# Nanobody replacements at the ParE1/3/4 interface

One isoleucine in a helix of toxin ParE1/3/4, from Micrococcales, meets this nanobody's CDR1, CDR2 and framework alike. It belongs to a largely helical site where hydrophobic side chains mix with polar ones.

Target sequence: MSVRRVVTSASADEDILGAIDYYVLSGAIDAASGFIDALQDAKDLIAEFPAIGSSRFALETEILDLRDVGVKRFPFIIFYTDDADAVRIHRVLHNSRDLPVGLAGA

Starting binder: EVQLVESGGGLVQAGGSLRLSCAASGSSLRVFLQRWYRQAPGKQRELVASITSGGNTAYVDSVKGRFTISRDNAENTLYLQMNSLKPEDTAVYYCWDFRSLDSGPNYWGQGTQVTVSS

Co-folded model of the target and the binder:
């Protein structure tokens, strides 16, 4: 498979910014670095293998092409679709605080 | 693309001060996180300070109370005010930023040398 272009929505950018703020404010400066690295690894994974993500939330959200992958070692999930022009990351949500309310509001 | 250029390094006596600048040019991408790192000869590059887009800061213990990270959004410039400098602060200092996930790798400056003599 060819490597797909990956883009983020404004909502996903806000999610990422909030997660980084959380780790910096809590004094977990190394965790902020690890989160960024793990997030970039997950982005590279879905760029190479767009179909790898789970479809568990597709029915629940009525977004039939919605897929998700976890951010390794962090409690965050990337929600994305494999669109014609790019793999589009819609949200990056904390798995215990934001689901399914975050998806419903997206 | 973004280019980061550090300046303000030099030779300073222990107990002195320096202010480093990191000017960003190129893309107008939003900045999510900016940092200063340093690398002493023969050592790994280490984190010094972080600032988020919202202005929240964090420092490693060895520089707390002596160094201050700040940003001027109008000038697109990151600063590191270094007070009470010690010989152990001698290193090449690098600025770094994370602008967006879809912009590729994070951006690094070329570095500026800081030498603190006893």
């Amino acid at each position: 498979m060819s490597v797909r272009r990956v883009v983020t929505s404004a909502s996903a950018d806000e999610d990422i910014l909030g997660a980084i703020d959380y780790y910096v404010l809590s004094g977990a400066i190394d965790a902020a670095s690890g989160f960024i690295d793990a997030l970039q690894d997950a982005k590279d994974l879905i760029a190479e293998f767009p179909a790898i993500g789970s479809s568990r939330f597709a029915l629940e959200t009525e977004i039939l092409d919605l897929r998700d992958v976890g951010v390794k070692r962090f409690p965050f999930i990337i929600f994305y679709t494999d669109d014609a022009d790019a793999v589009r990351i819609h949200r990056v949500l904390h798995n215990s605080r934001d689901l399914p309310v975050g998806l419903a509001g997206a | 693309e973004v280019q980061l250029v550090e300046s303000g390094g030099g030779l300073v006596q222990a107990g002195g001060s320096l202010r480093l600048s990191c000017a960003a040019s190129g893309s107008s991408l939003r900045v999510f996180l900016q940092r200063w790192y340093r690398q002493a000869p023969g050592k790994q590059r280490e984190l010094v300070a972080s600032i988020t887009s919202g202005g929240n800061t964090a420092y490693v213990d060895s520089v707390k109370g002596r160094f201050t990270i700040s940003r001027d959004n109008a000038e697109n410039t990151l600063y590191l005010q270094m007070n009470s400098l010690k010989p152990e602060d001698t290193a090449v200092y690098y600025c770094w930023d994370f602008r967006s996930l879809d912009s590729g790798p994070n951006y690094w400056g070329q570095g500026t040398q800081v030498t603190v003599s006893s």

Numbering is sequential along each chain. That isoleucine is target I29, contacted by binder R35, L47, S50 and A58. All structures and binding outcomes here are computed, and none has been measured. Each trial makes replacements in the template, the best binder so far.

## Trial 1: N56L + L101S + D102A

Is predicted binding lower or higher after N56L + L101S + D102A?

Result: Lower. In CDR3, L101 nestles among target T8, I16, L39, Q40 and K43, whereas serine offers only a backbone hydrogen bond to K43. Binder A102 merely grazes target V7, and L56 adds contact with target D21. Lost leucine packing is a plausible cause, though not isolated.

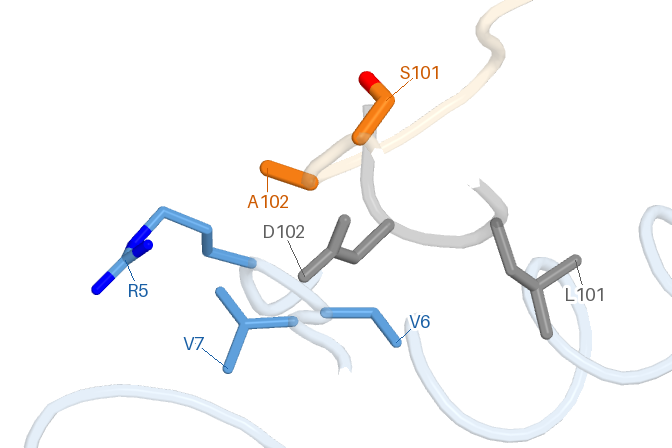
L101S + D102A near target R5, V6 and V7, with the old binder overlaid on the new pose (old side chains gray, new orange, target blue). The close-ups each come from a single predicted structure, whose polar contacts are dashed; a bond that most other predictions lack is treated as absent in the text.

## Trial 2: F32S + N56S + G104R

Does F32S + N56S + G104R leave the target bound more firmly?

Result: No, far less firmly in the prediction. The replacements remove a CDR1 ring from target D13, I16 and L17, shorten a side chain beside target L25, and add charge near target Q40. The variant cannot be placed reliably, so its contacts are unknown.

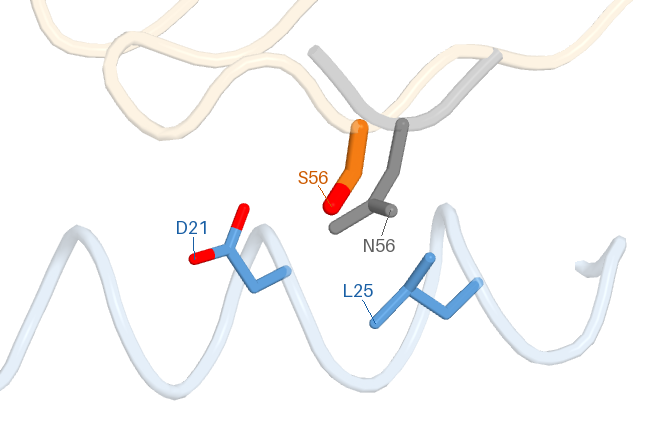
N56S with target D21 and L25.

## Trial 3: G54N + D102S + S103D

Does G54N + D102S + S103D make the association less stable?

Result: No, it is predicted to be more stable, and this becomes the template. In CDR2, N54 hydrogen-bonds to target D21, where glycine had no lasting contact. Binder position 102 trades packing against target V7 for hydrogen bonds to T8's backbone and side chain, while binder position 103 stays unengaged. Either newly bonded position could explain the gain.

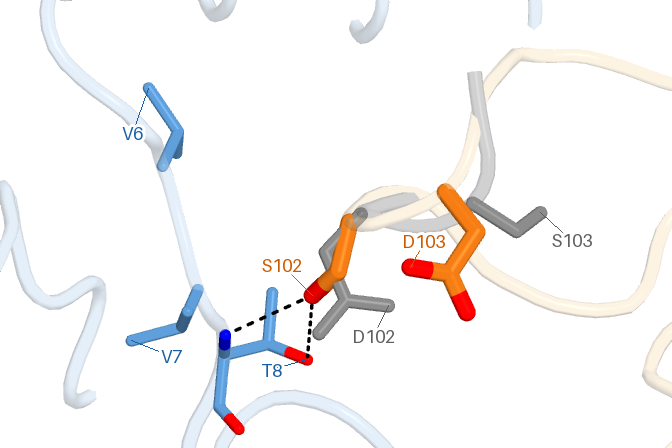
D102S + S103D with target V6, V7 and T8.

## Trial 4: A58G + S102G + P105M

Would A58G + S102G + P105M outcompete the template?

Result: No, it is expected to lose. Binder G58 only skims target I29, where alanine packed, and G102 gives up the bonds to target T8. Binder M105 finds no steady partner. Both glycines plausibly remove useful contacts.

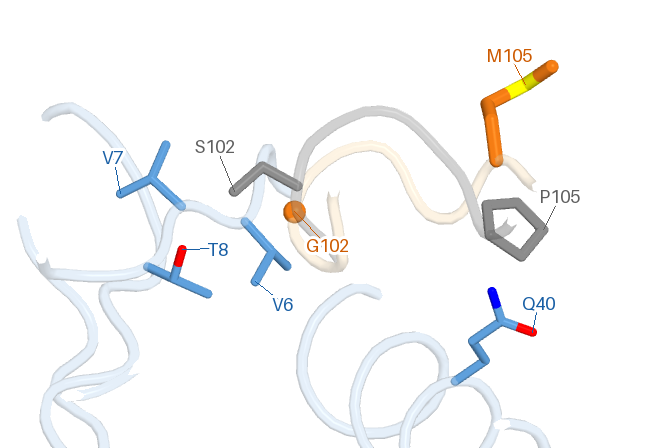
S102G + P105M with target V6, V7, T8 and Q40.

## Trial 5: N56M

Is computed binding lower or higher after N56M?

Result: Much lower. In this template, N56 of CDR2 hydrogen-bonds to target D21 and rests against L25. Methionine touches both but cannot donate that bond, suggesting the carboxylate needs a polar partner. Binder N54 also loses packing against D21, and binder R35 its bond to target I29.

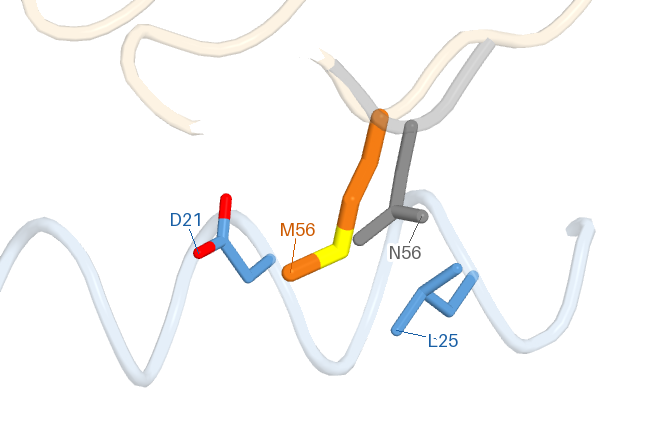
N56M with target D21 and L25.

## Trial 6: F32D + L33G + S50T

Is the target held more firmly with F32D + L33G + S50T?

Result: No, the predicted hold is far weaker. In the template, F32 covers target D13 and I16, L33 covers target I20, and S50 has no lasting contact. No reliable pose emerges for the variant, but stripping hydrophobic cover and putting an acid near D13 could both hurt.

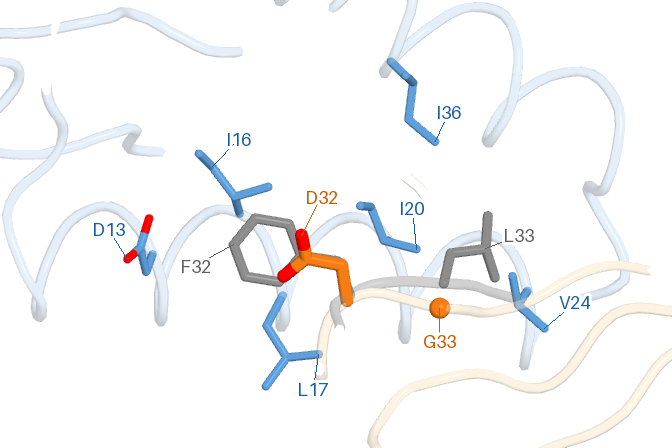
F32D + L33G overlaid on the earlier design's pose, with target D13, I16, L17 and I20.

## Trial 7: F32L

Does F32L destabilize the association?

Result: No, the modelled association is more stable, and F32L joins the template. Leucine keeps contact with target I16 but no longer presses on D13, and binder S100 gains a hydrogen bond to target T8. A smaller hydrophobic side chain may fit better beside the acid.

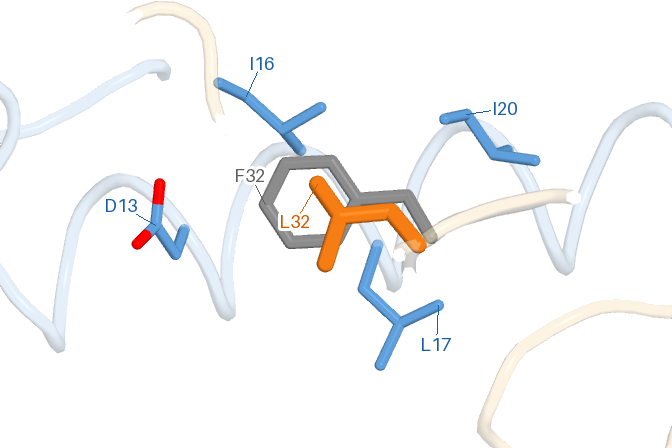
F32L with target D13, I16, L17 and I20.

## Trial 8: L32V + N56I + S100R

Would L32V + N56I + S100R beat the template for the target?

Result: No, it is predicted to lose badly. Binder V32 shifts from target I16 to L17 and I20, and binder I56 cannot hydrogen-bond to target D21. Binder R100 forms a salt bridge with target D13, but binder S102 loses its bonds to target T8. The losses apparently outweigh the new charge pair.

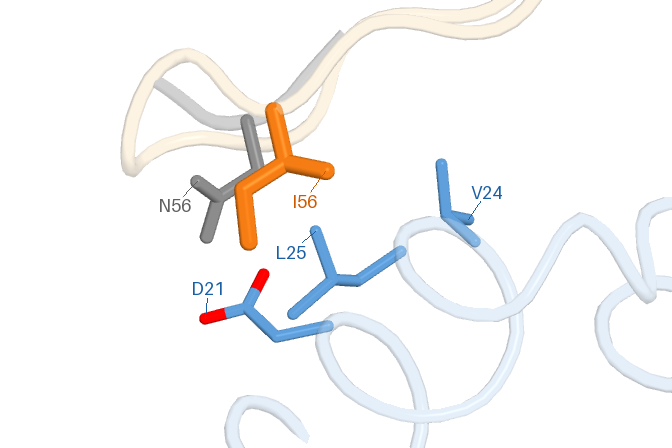
N56I with target D21, V24 and L25.

## Trial 9: R30T + S50W + G104Y

Does predicted binding fall or rise after R30T + S50W + G104Y?

Result: It falls. Binder W50 lies against target V24, I29 and A32, where serine hardly reached, while T30 and Y104 make no steady contact. However, binder R35 and L47 lose contacts with I29, as binder T52 does with V24. The bulky ring may displace its neighbors.

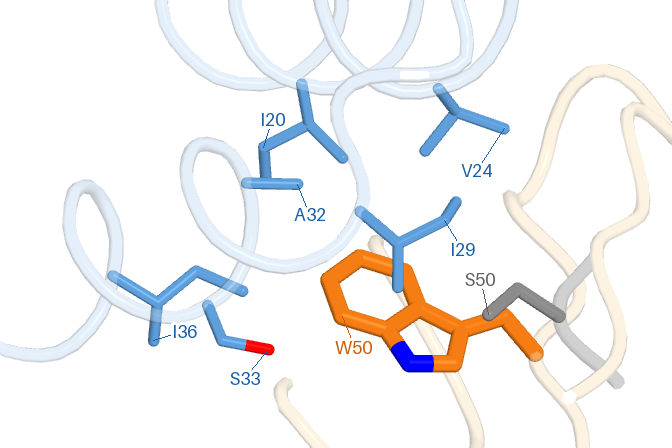
S50W with target V24, I29, A32 and nearby residues.

## Trial 10: N106S

Does N106S give a firmer hold on the target?

Result: No, the computed hold is about the same, and the template stays. This CDR3 asparagine hydrogen-bonds to target Q40, which serine only brushes. That bond seems to add little.

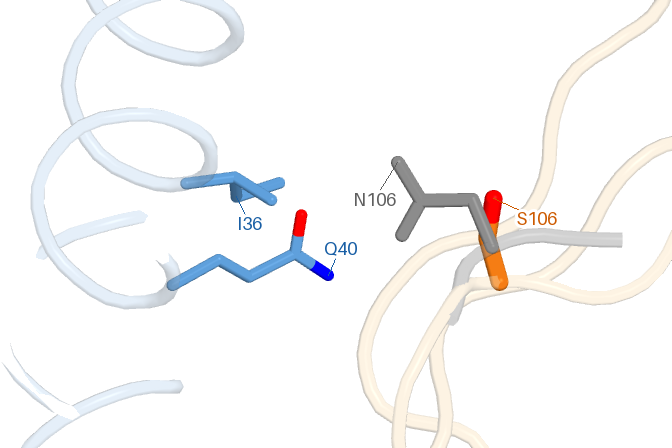
N106S with target I36 and Q40.

## Trial 11: S53G + S100G + N106S

Is the association less stable with S53G + S100G + N106S?

Result: No, predicted stability rises, and all three replacements enter the template. Binder position 53 still grazes target L17, G100 gives up hydrogen bonds to target T8 and D13, and S106 drops the bond to target Q40. These contacts do not explain the gain.

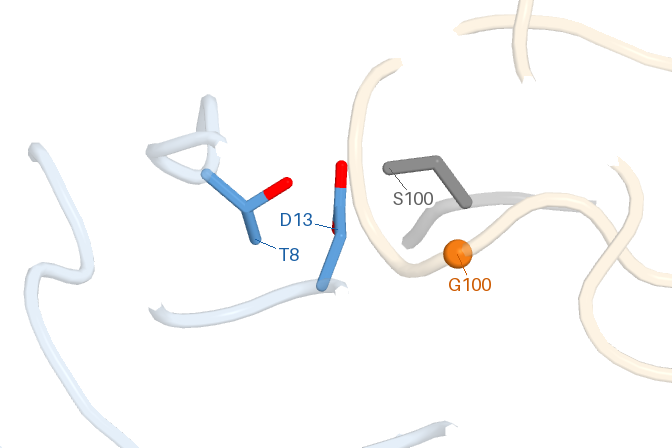
S100G with target T8 and D13.

## Trial 12: R35G

Would R35G outcompete the template?

Result: Plausibly not; they are predicted to be evenly matched, and R35 stays. Glycine loses hydrogen bonds to target S33 and the I29 backbone. New packing may compensate, with binder L33 reaching target I36 and binder T52 reaching target I20.

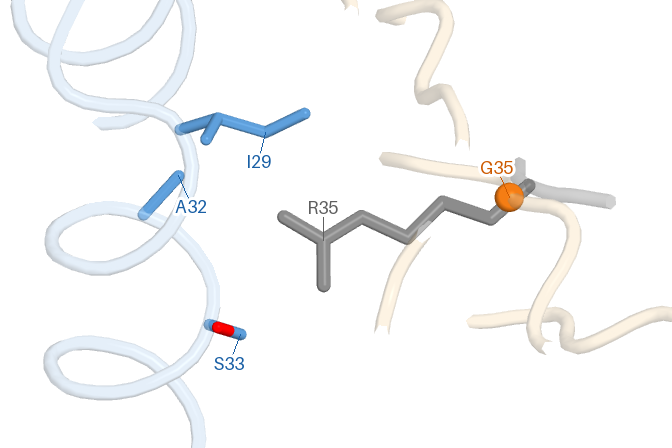
R35G with target I29, A32 and S33.

## Trial 13: S102I

Is modelled binding lower or higher after S102I?

Result: Lower. Isoleucine lies along target V6, V7 and T8 but forfeits serine's hydrogen bonds to T8. This strand appears to reward hydrogen bonding over hydrophobic cover.

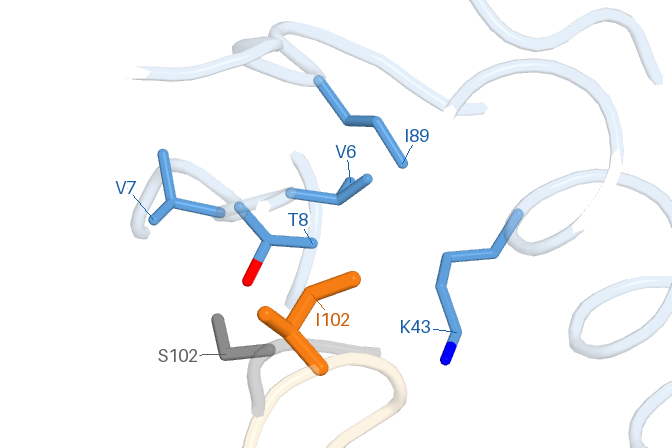
S102I with target V6, V7, T8, K43 and I89.

## Trial 14: S102N

Does S102N leave the target bound more firmly?

Result: No, about as firmly in the prediction, so S102 stays. Asparagine preserves the bonds to target T8's backbone and side chain and adds packing against V7 and T8. This supports hydrogen bonding as the position's main job.

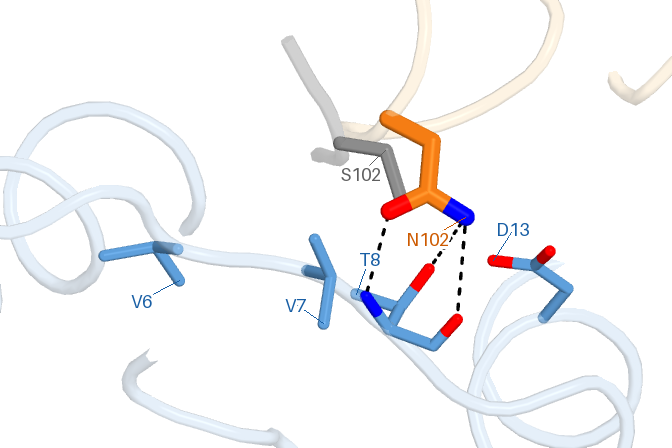
S102N with target V6, V7, T8 and D13.

## Trial 15: T57V

Does T57V make the association less stable?

Result: No, computed stability is about the same, and T57 stays. Either side chain at this CDR2 position scarcely reaches target V24, so the hydroxyl probably matters little.

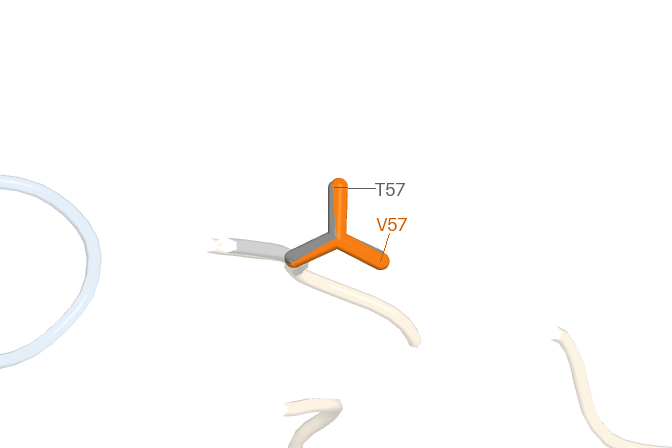
T57V, with no target residue close enough to draw.

## Trial 16: L32I + L33Y + L101R

Would L32I + L33Y + L101R win the target from the template?

Result: No, it is expected to lose. Binder I32 and Y33 touch more of the target helices, but R101 exchanges leucine's broad packing for backbone hydrogen bonds to target T8 and D13. Binder R35 and L47 also lose contacts with target I29. Charge probably suits the leucine's niche poorly, though the CDR1 replacements may contribute.

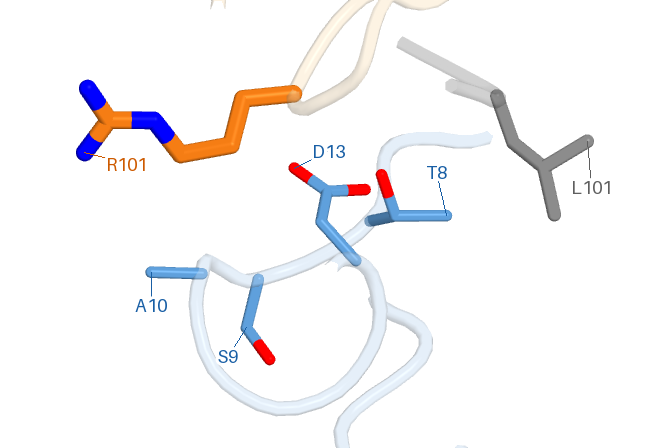
L101R with target T8, S9, A10 and D13, the old binder overlaid on the new pose.

## Trial 17: L32K + R35S + F98L

Is predicted binding lower or higher after L32K + R35S + F98L?

Result: Much lower. Binder K32 keeps target I16 and adds a salt bridge with D13, while binder L98 keeps target I36 but loses I20. Binder S35 disengages, as the tolerated glycine did, so suspicion falls more on the lysine or the missing ring.

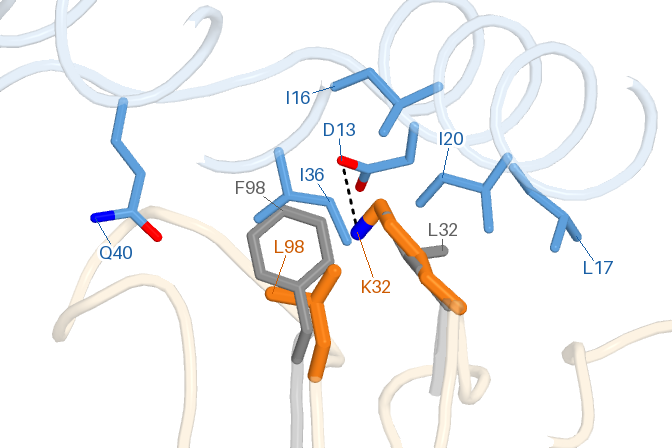
L32K + F98L with target D13, I16, I20 and I36.

## What this target wants

The best design carries F32L + S53G + G54N + S100G + D102S + S103D + N106S. It is predicted to bind far better than the start, with a confidently modelled interface.

Final binder: EVQLVESGGGLVQAGGSLRLSCAASGSSLRVLLQRWYRQAPGKQRELVASITGNGNTAYVDSVKGRFTISRDNAENTLYLQMNSLKPEDTAVYYCWDFRGLSDGPSYWGQGTQVTVSS

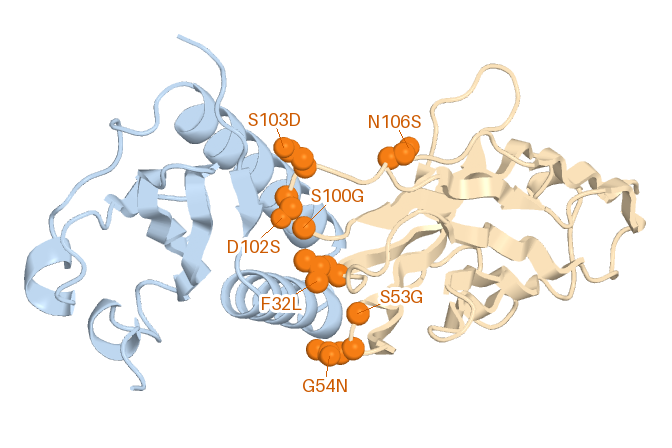
The final complex, target pale blue and binder pale orange, with side chains that differ from the start as orange spheres.

The predictions favor a hydrophobic center: binder L32 on target I16, L33 on target I20, F98 across target I20 and I36, and L101 in the niche around target I16 and L39. Only the preference for leucine over phenylalanine at 32 is tested alone.

Around that center, they favor compact hydrogen-bonding side chains: asparagines at binder 54 and 56 facing target D21, and serine or asparagine at binder 102 facing target T8. Binder positions 35, 57 and 106 tolerate the single replacements tried.

They disfavor hydrophobic replacements at binder 56 and 102. Combined replacements also caution against polar or charged side chains at 32 and 101, and tryptophan at 50. Extra packing or a new salt bridge is a poor predicted trade when it costs the central packing or the bonds to target D21 and T8.